A lysine on a loop of SpoVG, a putative septation protein from Heliobacterium modesticaldum, sits between the two chains of the starting antibody Fv and pairs with an aspartate from each.

Target sequence: MTITDVRVRKVNLEGKMKAIVSVTFDNAFVVHDVKVVEGQKGLFVAMPSRRTPEGEYRDIAHPISAKAREQISVAVLNAYQEALASAIA

Starting Fv: VH: EVQLVQSGAEVKKPGESLKISCKGSGYIFTNYLIGWVRQMPGKGLEWMGDINPGNSKTYYSEKFKVQVTISADKSISTAYLQWSSLKASDTAMYYCARYMLGSQGILEYWGQGTLVTVSS VL: DIVMTQTPLSLSVTPGQPASISCRSSQSLVAEFAPSQLHWYLQKPGQSPQLLIYEVSKRFEGVPDRFSGSGSGTDFTLKISRVEAEDVGVYYCMQGVGAHDTFGQGTKVEIK

The predicted pose of the binder on its target:
Amino acid sequence: MTITDVRVRKVNLEGKMKAIVSVTFDNAFVVHDVKVVEGQKGLFVAMPSRRTPEGEYRDIAHPISAKAREQISVAVLNAYQEALASAIA
Amino acid sequence: EVQLVQSGAEVKKPGESLKISCKGSGYIFTNYLIGWVRQMPGKGLEWMGDINPGNSKTYYSEKFKVQVTISADKSISTAYLQWSSLKASDTAMYYCARYMLGSQGILEYWGQGTLVTVSS
Amino acid sequence: DIVMTQTPLSLSVTPGQPASISCRSSQSLVAEFAPSQLHWYLQKPGQSPQLLIYEVSKRFEGVPDRFSGSGSGTDFTLKISRVEAEDVGVYYCMQGVGAHDTFGQGTKVEIK
């Protein structure tokens, strides 16, 4: 499984939700609505999710191996930093 | 493979200083937070604090904030927990653990533990 | 800090029977944009803790499907559908929402 494209769809300069990102795998499958979120100890990557009636977020897609988690997280955070640099230039 | 290897068991007297280590391998050390967890004999787990080795930022539990120092040397992929003056009540098992990248607050991989015994 | 309270603190289970452990937080763990940061660890006798369940209900790699997590807000549950001998140890819930992580007191599970 190879990440073949990463597109930052939106960058927010304010608030905890910093970016919305799409990740394409093997030029064949895209996951939309991956988010970069400011947490208490720094940025993290939130997978696409739906809200339950109780207000909880439940992921609809997530990586299940350490390799996939690292690949997605590194790619998304790098793309965010590049997009942020362009937005504030 | 990801490994966290801690320094060996220590037997100390009250008032002595101590620095124990946690060496990470099999991953990019500066990309991940390292946390320290205490387990007193027969007791549960207590989070002590953590460090981002990339920028040296630390967070401490209020209980441990003035009692220990957490540090890291990224050139040798090693995190440290240290006391300037040990007390008998510091007798415990100490674990380091690496947080999961891309998620909040998840302790993914754990070291083998370092037993510290402080007695007069 | 957020206080995590586990019940029961000790459980003695006949092999093959279910077990259920409750974890309650002093504050809601509902997060913005992400699942609640409520995690479960198992410490087997003489071993380091190991991650079992993260973000309420996600099984870590290699964890058997007899383990399941559920809950929301302040109330969370770990269930073992059929307890086996290898499941003996102390189970801890933990919250990672704020800058200060906190563990529950632990629940010791034994085979009777």
């Amino acid at each position: 499984m190879t990440i073949t494209d990463v597109r930052v769809r939106k960058v927010n300069l304010e608030g905890k939700m910093k970016a919305i990102v799409s990740v394409t795998f093997d030029n064949a499958f895209v996951v939309h609505d991956v988010k970069v979120v400011e947490g208490q100890k720094g940025l993290f990557v939130a997978m696409p999710s739906r809200r339950t009636p109780e207000g909880e977020y439940r992921d609809i897609a997530h990586p299940i191996s350490a390799k996939a988690r690292e690949q997605i997280s590194v790619a998304v955070l790098n793309a965010y930093q590049e997009a942020l640099a362009s937005a504030i230039a | 493979e990801v490994q966290l290897v801690q320094s060996g068991a220590e037997v100390k007297k009250p008032g002595e200083s101590l620095k124990i280590s946690c060496k990470g391998s099999g991953y990019i050390f500066t990309n991940y937070l390292i946390g320290w967890v205490r387990q007193m004999p027969g007791k549960g787990l207590e989070w002590m604090g953590d460090i981002n080795p990339g920028n040296s930022k630390t967070y401490y539990s209020e209980k441990f904030k003035v009692q220990v120092t957490i540090s890291a040397d990224k050139s040798i992929s090693t995190a440290y927990l240290q006391w300037s003056s040990l007390k008998a009540s510091d007798t415990a098992m100490y674990y380091c653990a690496r947080y999961m990248l891309g998620s909040q607050g998840i302790l993914e991989y754990w070291g083998q533990g370092t037993l510290v015994t402080v007695s007069s | 800090d957020i206080v995590m309270t586990q019940t029961p603190l000790s459980l003695s289970v006949t092999p093959g029977q279910p077990a259920s452990i409750s974890c309650r937080s002093s504050q809601s763990l509902v997060a913005e944009f992400a699942p609640s940061q409520l995690h479960w660890y198992l410490q087997k006798p003489g071993q380091s803790p190991q991650l079992l369940i993260y973000e309420v209900s996600k099984r870590f790699e290699g964890v058997p499907d007899r383990f399941s997590g559920s809950g929301s807000g302040t109330d969370f549950t770990l269930k073992i559908s059929r307890v086996e001998a290898e499941d003996v140890g102390v189970y801890y819930c933990m919250q990672g929402v704020g800058a200060h992580d906190t563990f529950g007191q632990g629940t010791k599970v034994e085979i009777k």

Every structure and binding outcome here is predicted, not measured. H: and L: mark the heavy and light chains, each numbered sequentially; target residues, such as that lysine, K41, carry no prefix. The parent sequence is the best design so far.

## Variant 1

Is the L:S36R variant a poorer binder than the parent sequence? Yes, it is predicted to be poorer.

In CDR-L1, serine's hydrogen bond to E56 becomes a salt bridge, but the arginine also approaches R58. Repulsion there may outweigh the new pairing.

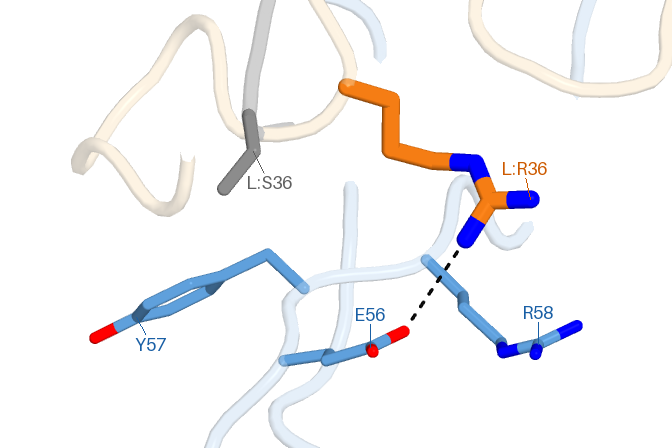
L:S36R beside E56 and R58, with the old side chain gray, the new one orange and target residues blue. Only one of the repeated predictions is pictured each time, with dashes for its possible hydrogen bonds; the description keeps to bonds found in a majority of the models.

## Variant 2

Do H:G102W, H:Y109E, L:Y54Q and L:E61I compromise binding? Yes, predicted binding suffers.

The CDR-H3 tryptophan keeps glycine's backbone bond with V45 and adds contact with L43, F44, S73 and L77. However, L:I61 in CDR-L2 gives up S65 and the hydrogen bond to A66, and both tyrosines' faint contacts disappear. No single edit can be blamed.

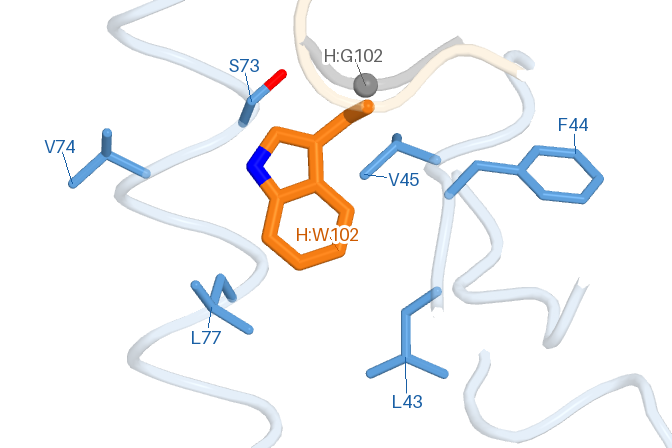
H:G102W among L43, F44, V45, S73 and L77.

## Variant 3

Are H:Q104T, L:P35G, L:Y54E and L:A99Y tolerated without loss of affinity? No, modelled affinity drops.

L:Y99 in CDR-L3 hydrogen-bonds to Q40, framework L:E54 pairs with R69, and H:T104 still meets F44. Yet L:G35 leaves D59, and H:Y59 loses Q40 and K41, losses that may outweigh the gains.

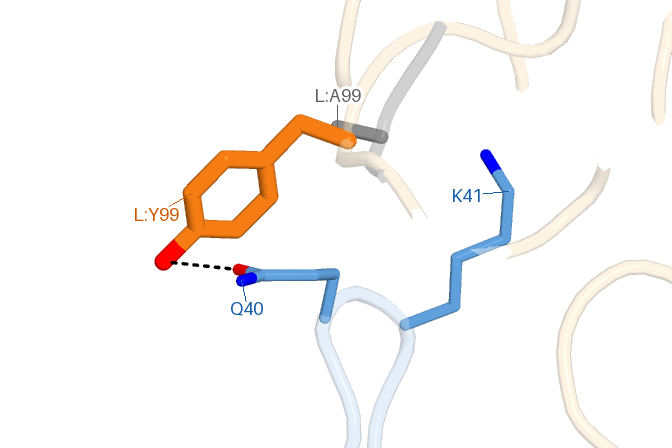
L:A99Y beside Q40 and K41.

## Variant 4

Imagine changing the parent sequence only by L:A34I. How would affinity compare? It is predicted to be roughly unchanged.

The larger CDR-L1 side chain keeps F44 and reaches A46, while neighbouring L:P35 slips off D59. The extra bulk brings no evident benefit and is not kept.

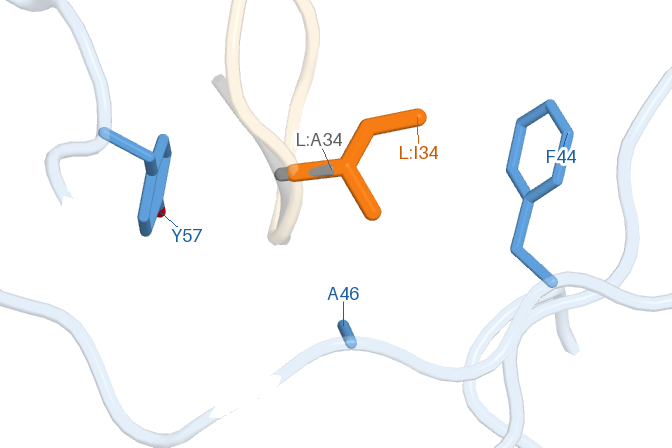
L:A34I with F44, A46 and Y57.

## Variant 5

Is the variant with L:A34V, L:P35V and L:K58I a poorer binder? Yes, by prediction it is.

L:V34 adds A46, but L:V35 only grazes D59, and L:I58 keeps H62 while forfeiting the salt bridge to D59. CDR-H3 also loses its V45 backbone bond and R69 salt bridge. These polar losses plausibly explain the result.

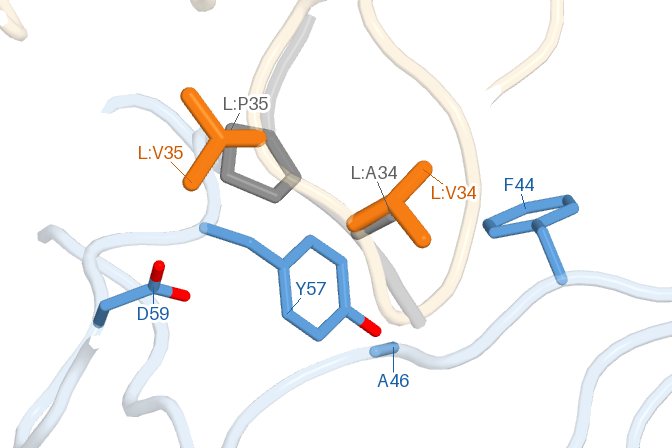
L:A34V and L:P35V near F44, A46 and D59.

## Variant 6

Do H:L33R, H:Y99I and L:F33Y compromise binding? No, predicted binding improves, and all three enter the parent sequence.

L:Y33 lies against M17, K35 and V37, as phenylalanine did. H:R33 in CDR-H1 still contacts K41, now with a like charge, and H:I99 loses tyrosine's faint touch on it. K41 gains framework H:W47 but loses its bond to the L:A99 backbone. These contacts do not clearly explain the improvement.

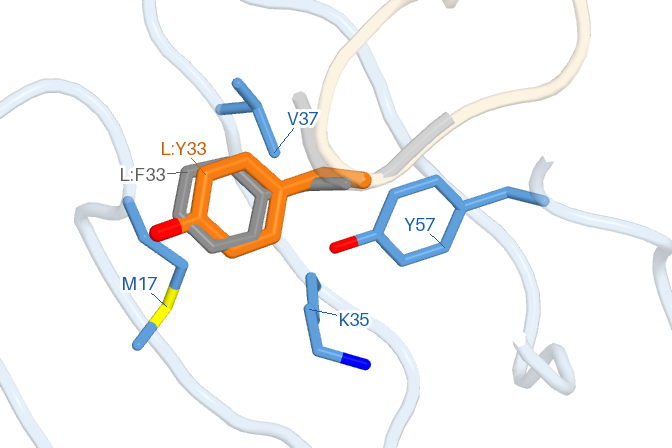
L:F33Y against M17, K35 and V37.

## Variant 7

Are L:A31W, L:A34Y, L:E55N and L:E61W tolerated? No, predicted affinity falls sharply.

Both new CDR-L1 rings meet F44, and L:N55 removes a like charge near D59. But L:Y33 loses M17 and K35, and L:W61 abandons glutamate's contacts with S65 and A66 and its salt bridge to R69. Crowding in one loop may compound lost anchoring in the other.

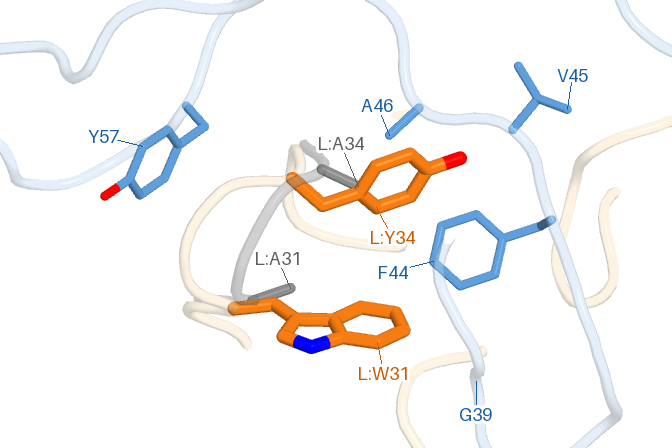
L:A34Y and L:A31W around G39, F44 and A46.

## Variant 8

Suppose the parent sequence receives H:R33L, H:Q104P and L:A34S. How does affinity compare? Computed affinity is similar, so the parent sequence stands.

The CDR-H3 proline keeps F44 and extends along K41, G42 and L43, while H:L33 recedes from K41 and L:S34 leaves F44. Gains and losses may cancel.

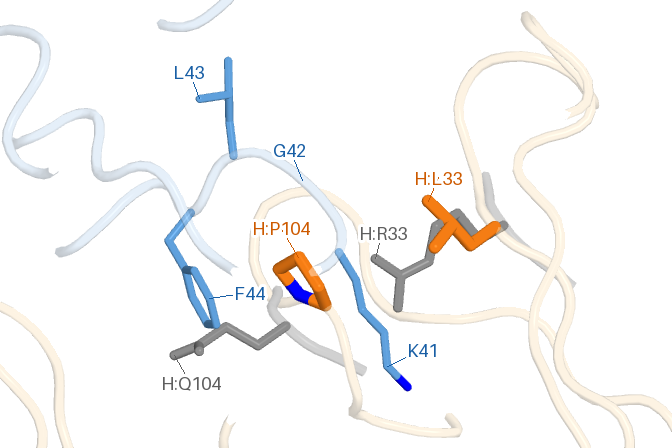
H:Q104P and H:R33L with K41, G42, L43 and F44.

## Variant 9

Is the variant with H:R33L, L:A34G and L:G98S a poorer binder? No, it is predicted to be equivalent, and is not kept.

L:G34 loses F44, H:L33 only skims K41, and L:S98 stays peripheral. New hydrogen bonds, from L:Y54 to R69 and the L:A99 backbone to Q40, may compensate.

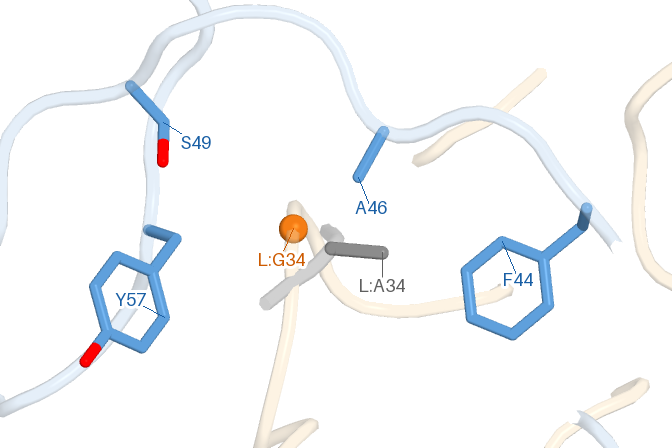
L:A34G near F44, S49 and Y57.

## Variant 10

Do H:G102F, L:K58S and L:D101W compromise binding? Yes, modelled binding weakens.

Phenylalanine nestles among V45, M47, P63 and the helix bearing R69, but without glycine's backbone bond to V45. The light-chain edits remove salt bridges to D59 and K41. Added nonpolar contact apparently cannot replace these polar links.

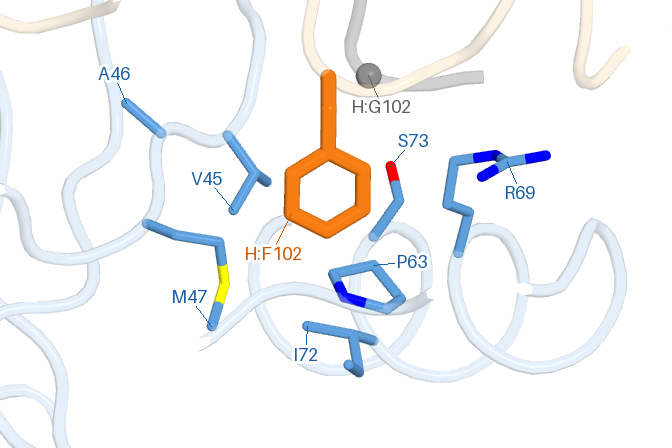
H:G102F among V45, M47, P63, R69, I72 and S73.

## Variant 11

Are H:Y59D, H:L101Y, L:V30K and L:A99E tolerated? No, affinity is predicted to decline.

H:Y101 shifts along the helix from E70 and S73 to S73 and V74, and adjacent H:G102 loses its V45 bond, suggesting that bulk displaces CDR-H3. H:D59 also withdraws from K41, while L:K30 reaches E54 and G55 and L:E99 remains marginal, so the cause is uncertain.

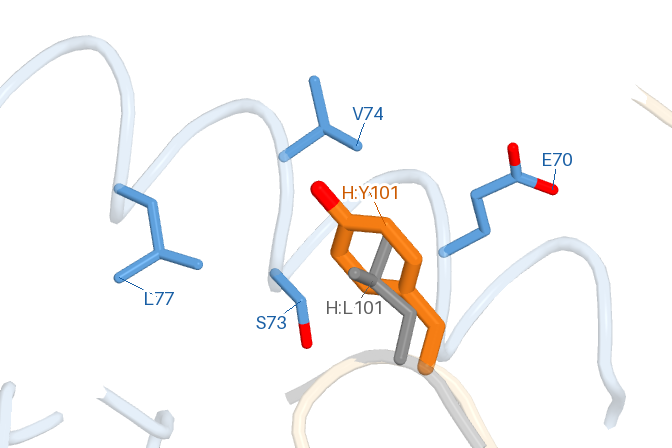
H:L101Y beside E70, S73 and V74.

## Variant 12

Picture a version with H:R33L, H:N52D, H:S103T and L:A34G. How would affinity compare? It is expected to be about equal, leaving the parent sequence in place.

H:D52 and H:T103, like their predecessors, make little or no contact. H:L33 loosens from K41 and L:G34 from F44, perhaps offset by new H:Q104 hydrogen bonds to the Q40 and K41 backbone.

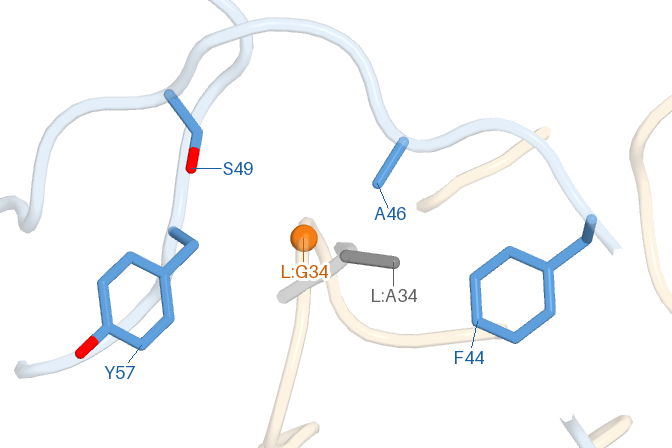
L:A34G with F44, A46, S49 and Y57.

## Variant 13

Is the variant with H:R33E, L:Y33V and L:E61Y a poorer binder? Yes, it is computed to bind less well.

Despite its complementary charge, H:E33 hardly reaches K41. The smaller L:V33 loses V37. L:Y61 rests along I64, S65 and A66 without glutamate's polar bonds, and R69 loses its salt bridges to both this position and H:E108, a likely cost.

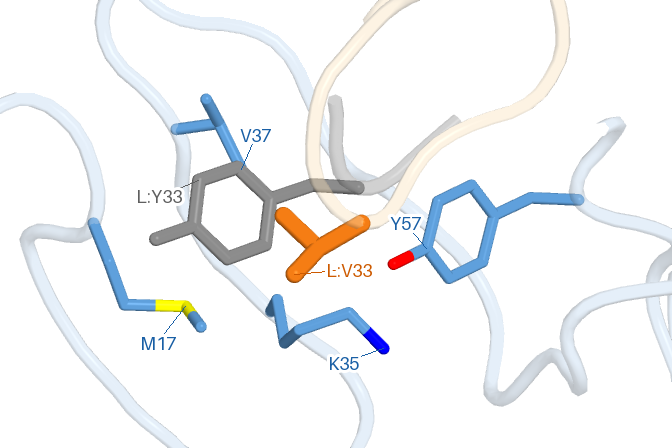
L:Y33V near M17, K35 and V37.

## Variant 14

Does H:R33Y compromise binding? No, predicted binding matches the parent sequence, which is retained.

Tyrosine stays against K41, removes the like charge and hydrogen-bonds to its backbone, while L:A34 loses F44. Arginine's charge therefore seems neither essential nor very costly.

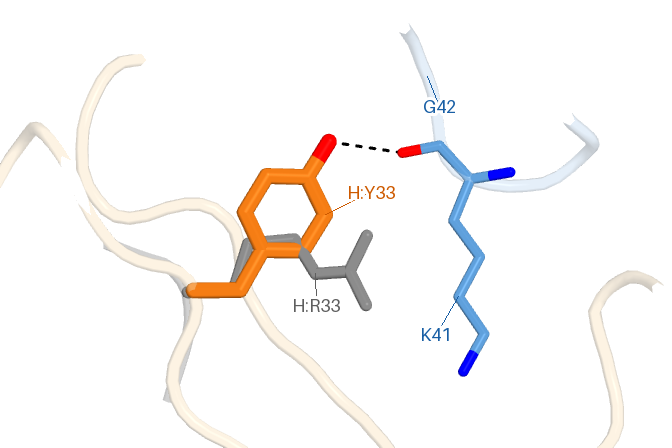
H:R33Y beside K41 and G42.

## Variant 15

Is L:G98S tolerated alone? Yes, with modelled affinity essentially unchanged.

Serine, like glycine, only brushes Q40 and K41, so this CDR-L3 edit probably has little to act on. It is not carried forward.

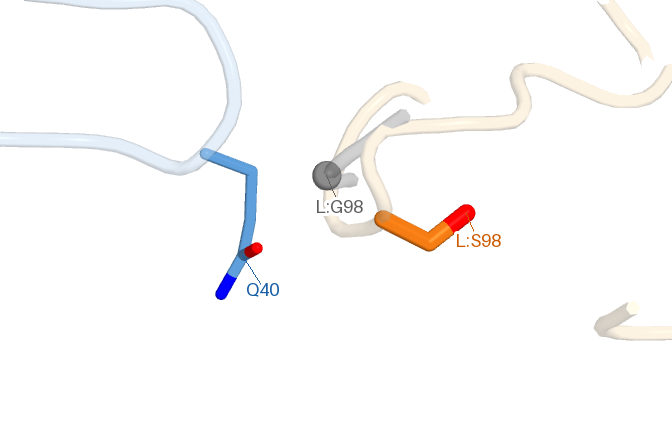
L:G98S near Q40.

## Variant 16

Imagine changing only H:L101S. How would affinity compare? Predicted affinity is higher, and the edit joins the parent sequence.

Leucine lies against E70 and S73, bonding to S73 through its backbone. Serine sheds that packing but hydrogen-bonds to S73, and H:N31 gains a bond to E70. A smaller residue may let the heavy chain settle against this polar stretch of helix.

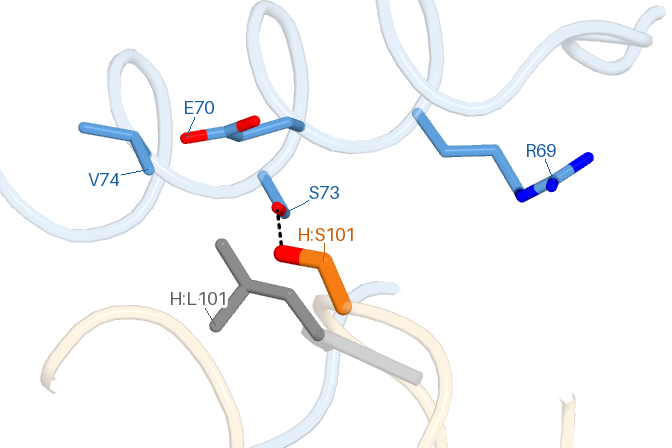
H:L101S with R69, E70, S73 and V74.

## Variant 17

Is the variant with H:R33L, H:S101A, L:A34R and L:H100P a poorer binder? No, it is predicted to be slightly better and becomes the parent sequence.

H:A101 trades the S73 bond for contact with R69, suggesting that smallness matters more than the hydroxyl. L:R34 keeps F44, and L:P100, like histidine, has no stable contact. H:L33 eases away from K41 as H:D50 closes in. The small gain cannot be assigned to one edit.

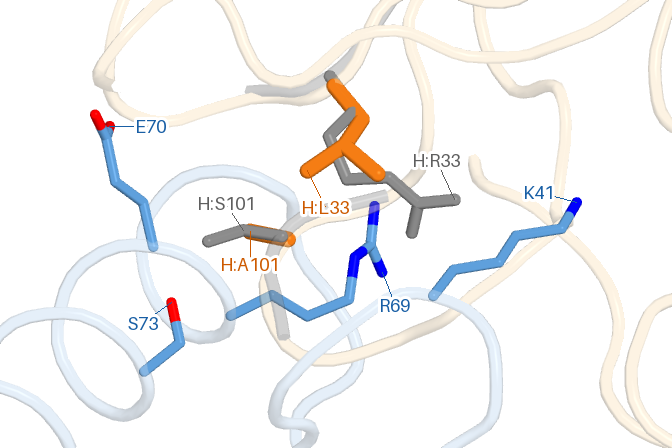
H:S101A and H:R33L with K41, R69, E70 and S73.

## Variant 18

Do L:E32I, L:Y33F, L:R34S and L:P35N compromise binding? Yes, predicted binding is far weaker.

L:I32 reaches K16, L:F33 keeps tyrosine's contacts, and L:N35 hydrogen-bonds to D59 where proline rested against it. But L:S34 nearly leaves F44, and the heavy chain loses packing against G39, Q40 and K41. Rebuilding CDR-L1 may shift the whole Fv, though the contacts hardly explain so large a drop.

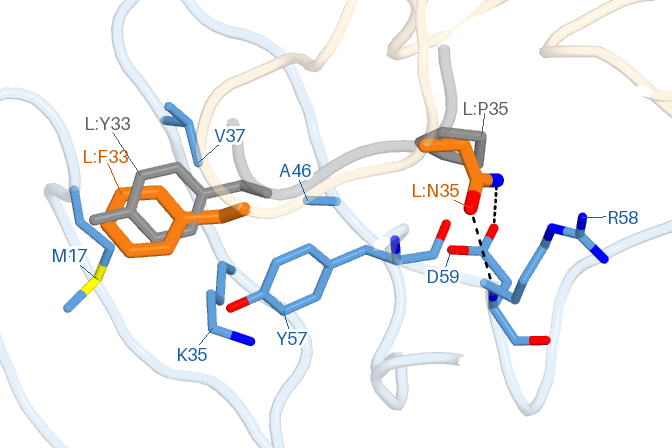
L:Y33F and L:P35N with M17, K35, V37 and D59.

## What the target wants

Variant 17 is the best design, predicted to bind far better than the start. Its net edits are H:Y99I, H:L101A, L:F33Y, L:A34R and L:H100P.

Final Fv: VH: EVQLVQSGAEVKKPGESLKISCKGSGYIFTNYLIGWVRQMPGKGLEWMGDINPGNSKTYYSEKFKVQVTISADKSISTAYLQWSSLKASDTAMYYCARIMAGSQGILEYWGQGTLVTVSS VL: DIVMTQTPLSLSVTPGQPASISCRSSQSLVAEYRPSQLHWYLQKPGQSPQLLIYEVSKRFEGVPDRFSGSGSGTDFTLKISRVEAEDVGVYYCMQGVGAPDTFGQGTKVEIK

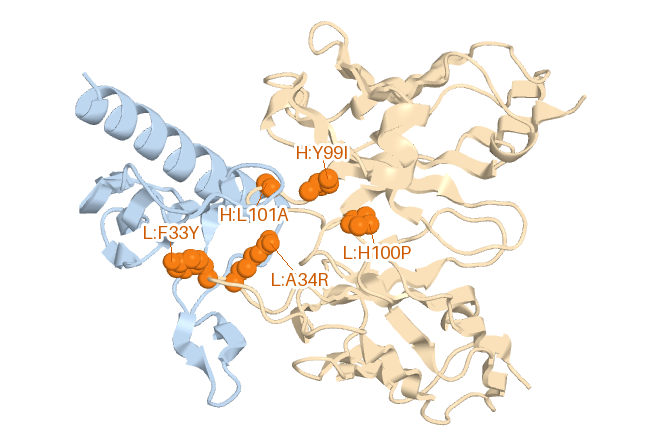
The final complex, with the target pale blue, the binder pale orange and side chains that differ from the start as orange spheres.

The predictions favor keeping the charge pairs: H:D50 and L:D101 with K41, H:E108 and L:E61 with R69, and L:K58 with D59. They favor a compact CDR-H3, with serine or alanine at H:101 against the helix and H:G102 bonded to the V45 backbone. In CDR-L1 they favor an aromatic L:33 over M17, K35 and V37, L:P35 beside D59, and L:S36 bonded to E56. H:33 near K41 and L:34 near F44 accept varied side chains.

The predictions argue against arginine at L:36, close to R58. Less certainly, because the edits come in groups, they also disfavor large rings at H:101 or H:102 and replacement of L:P35, L:K58 or L:E61. On this surface, preserving polar anchors appears to count for more than adding bulk.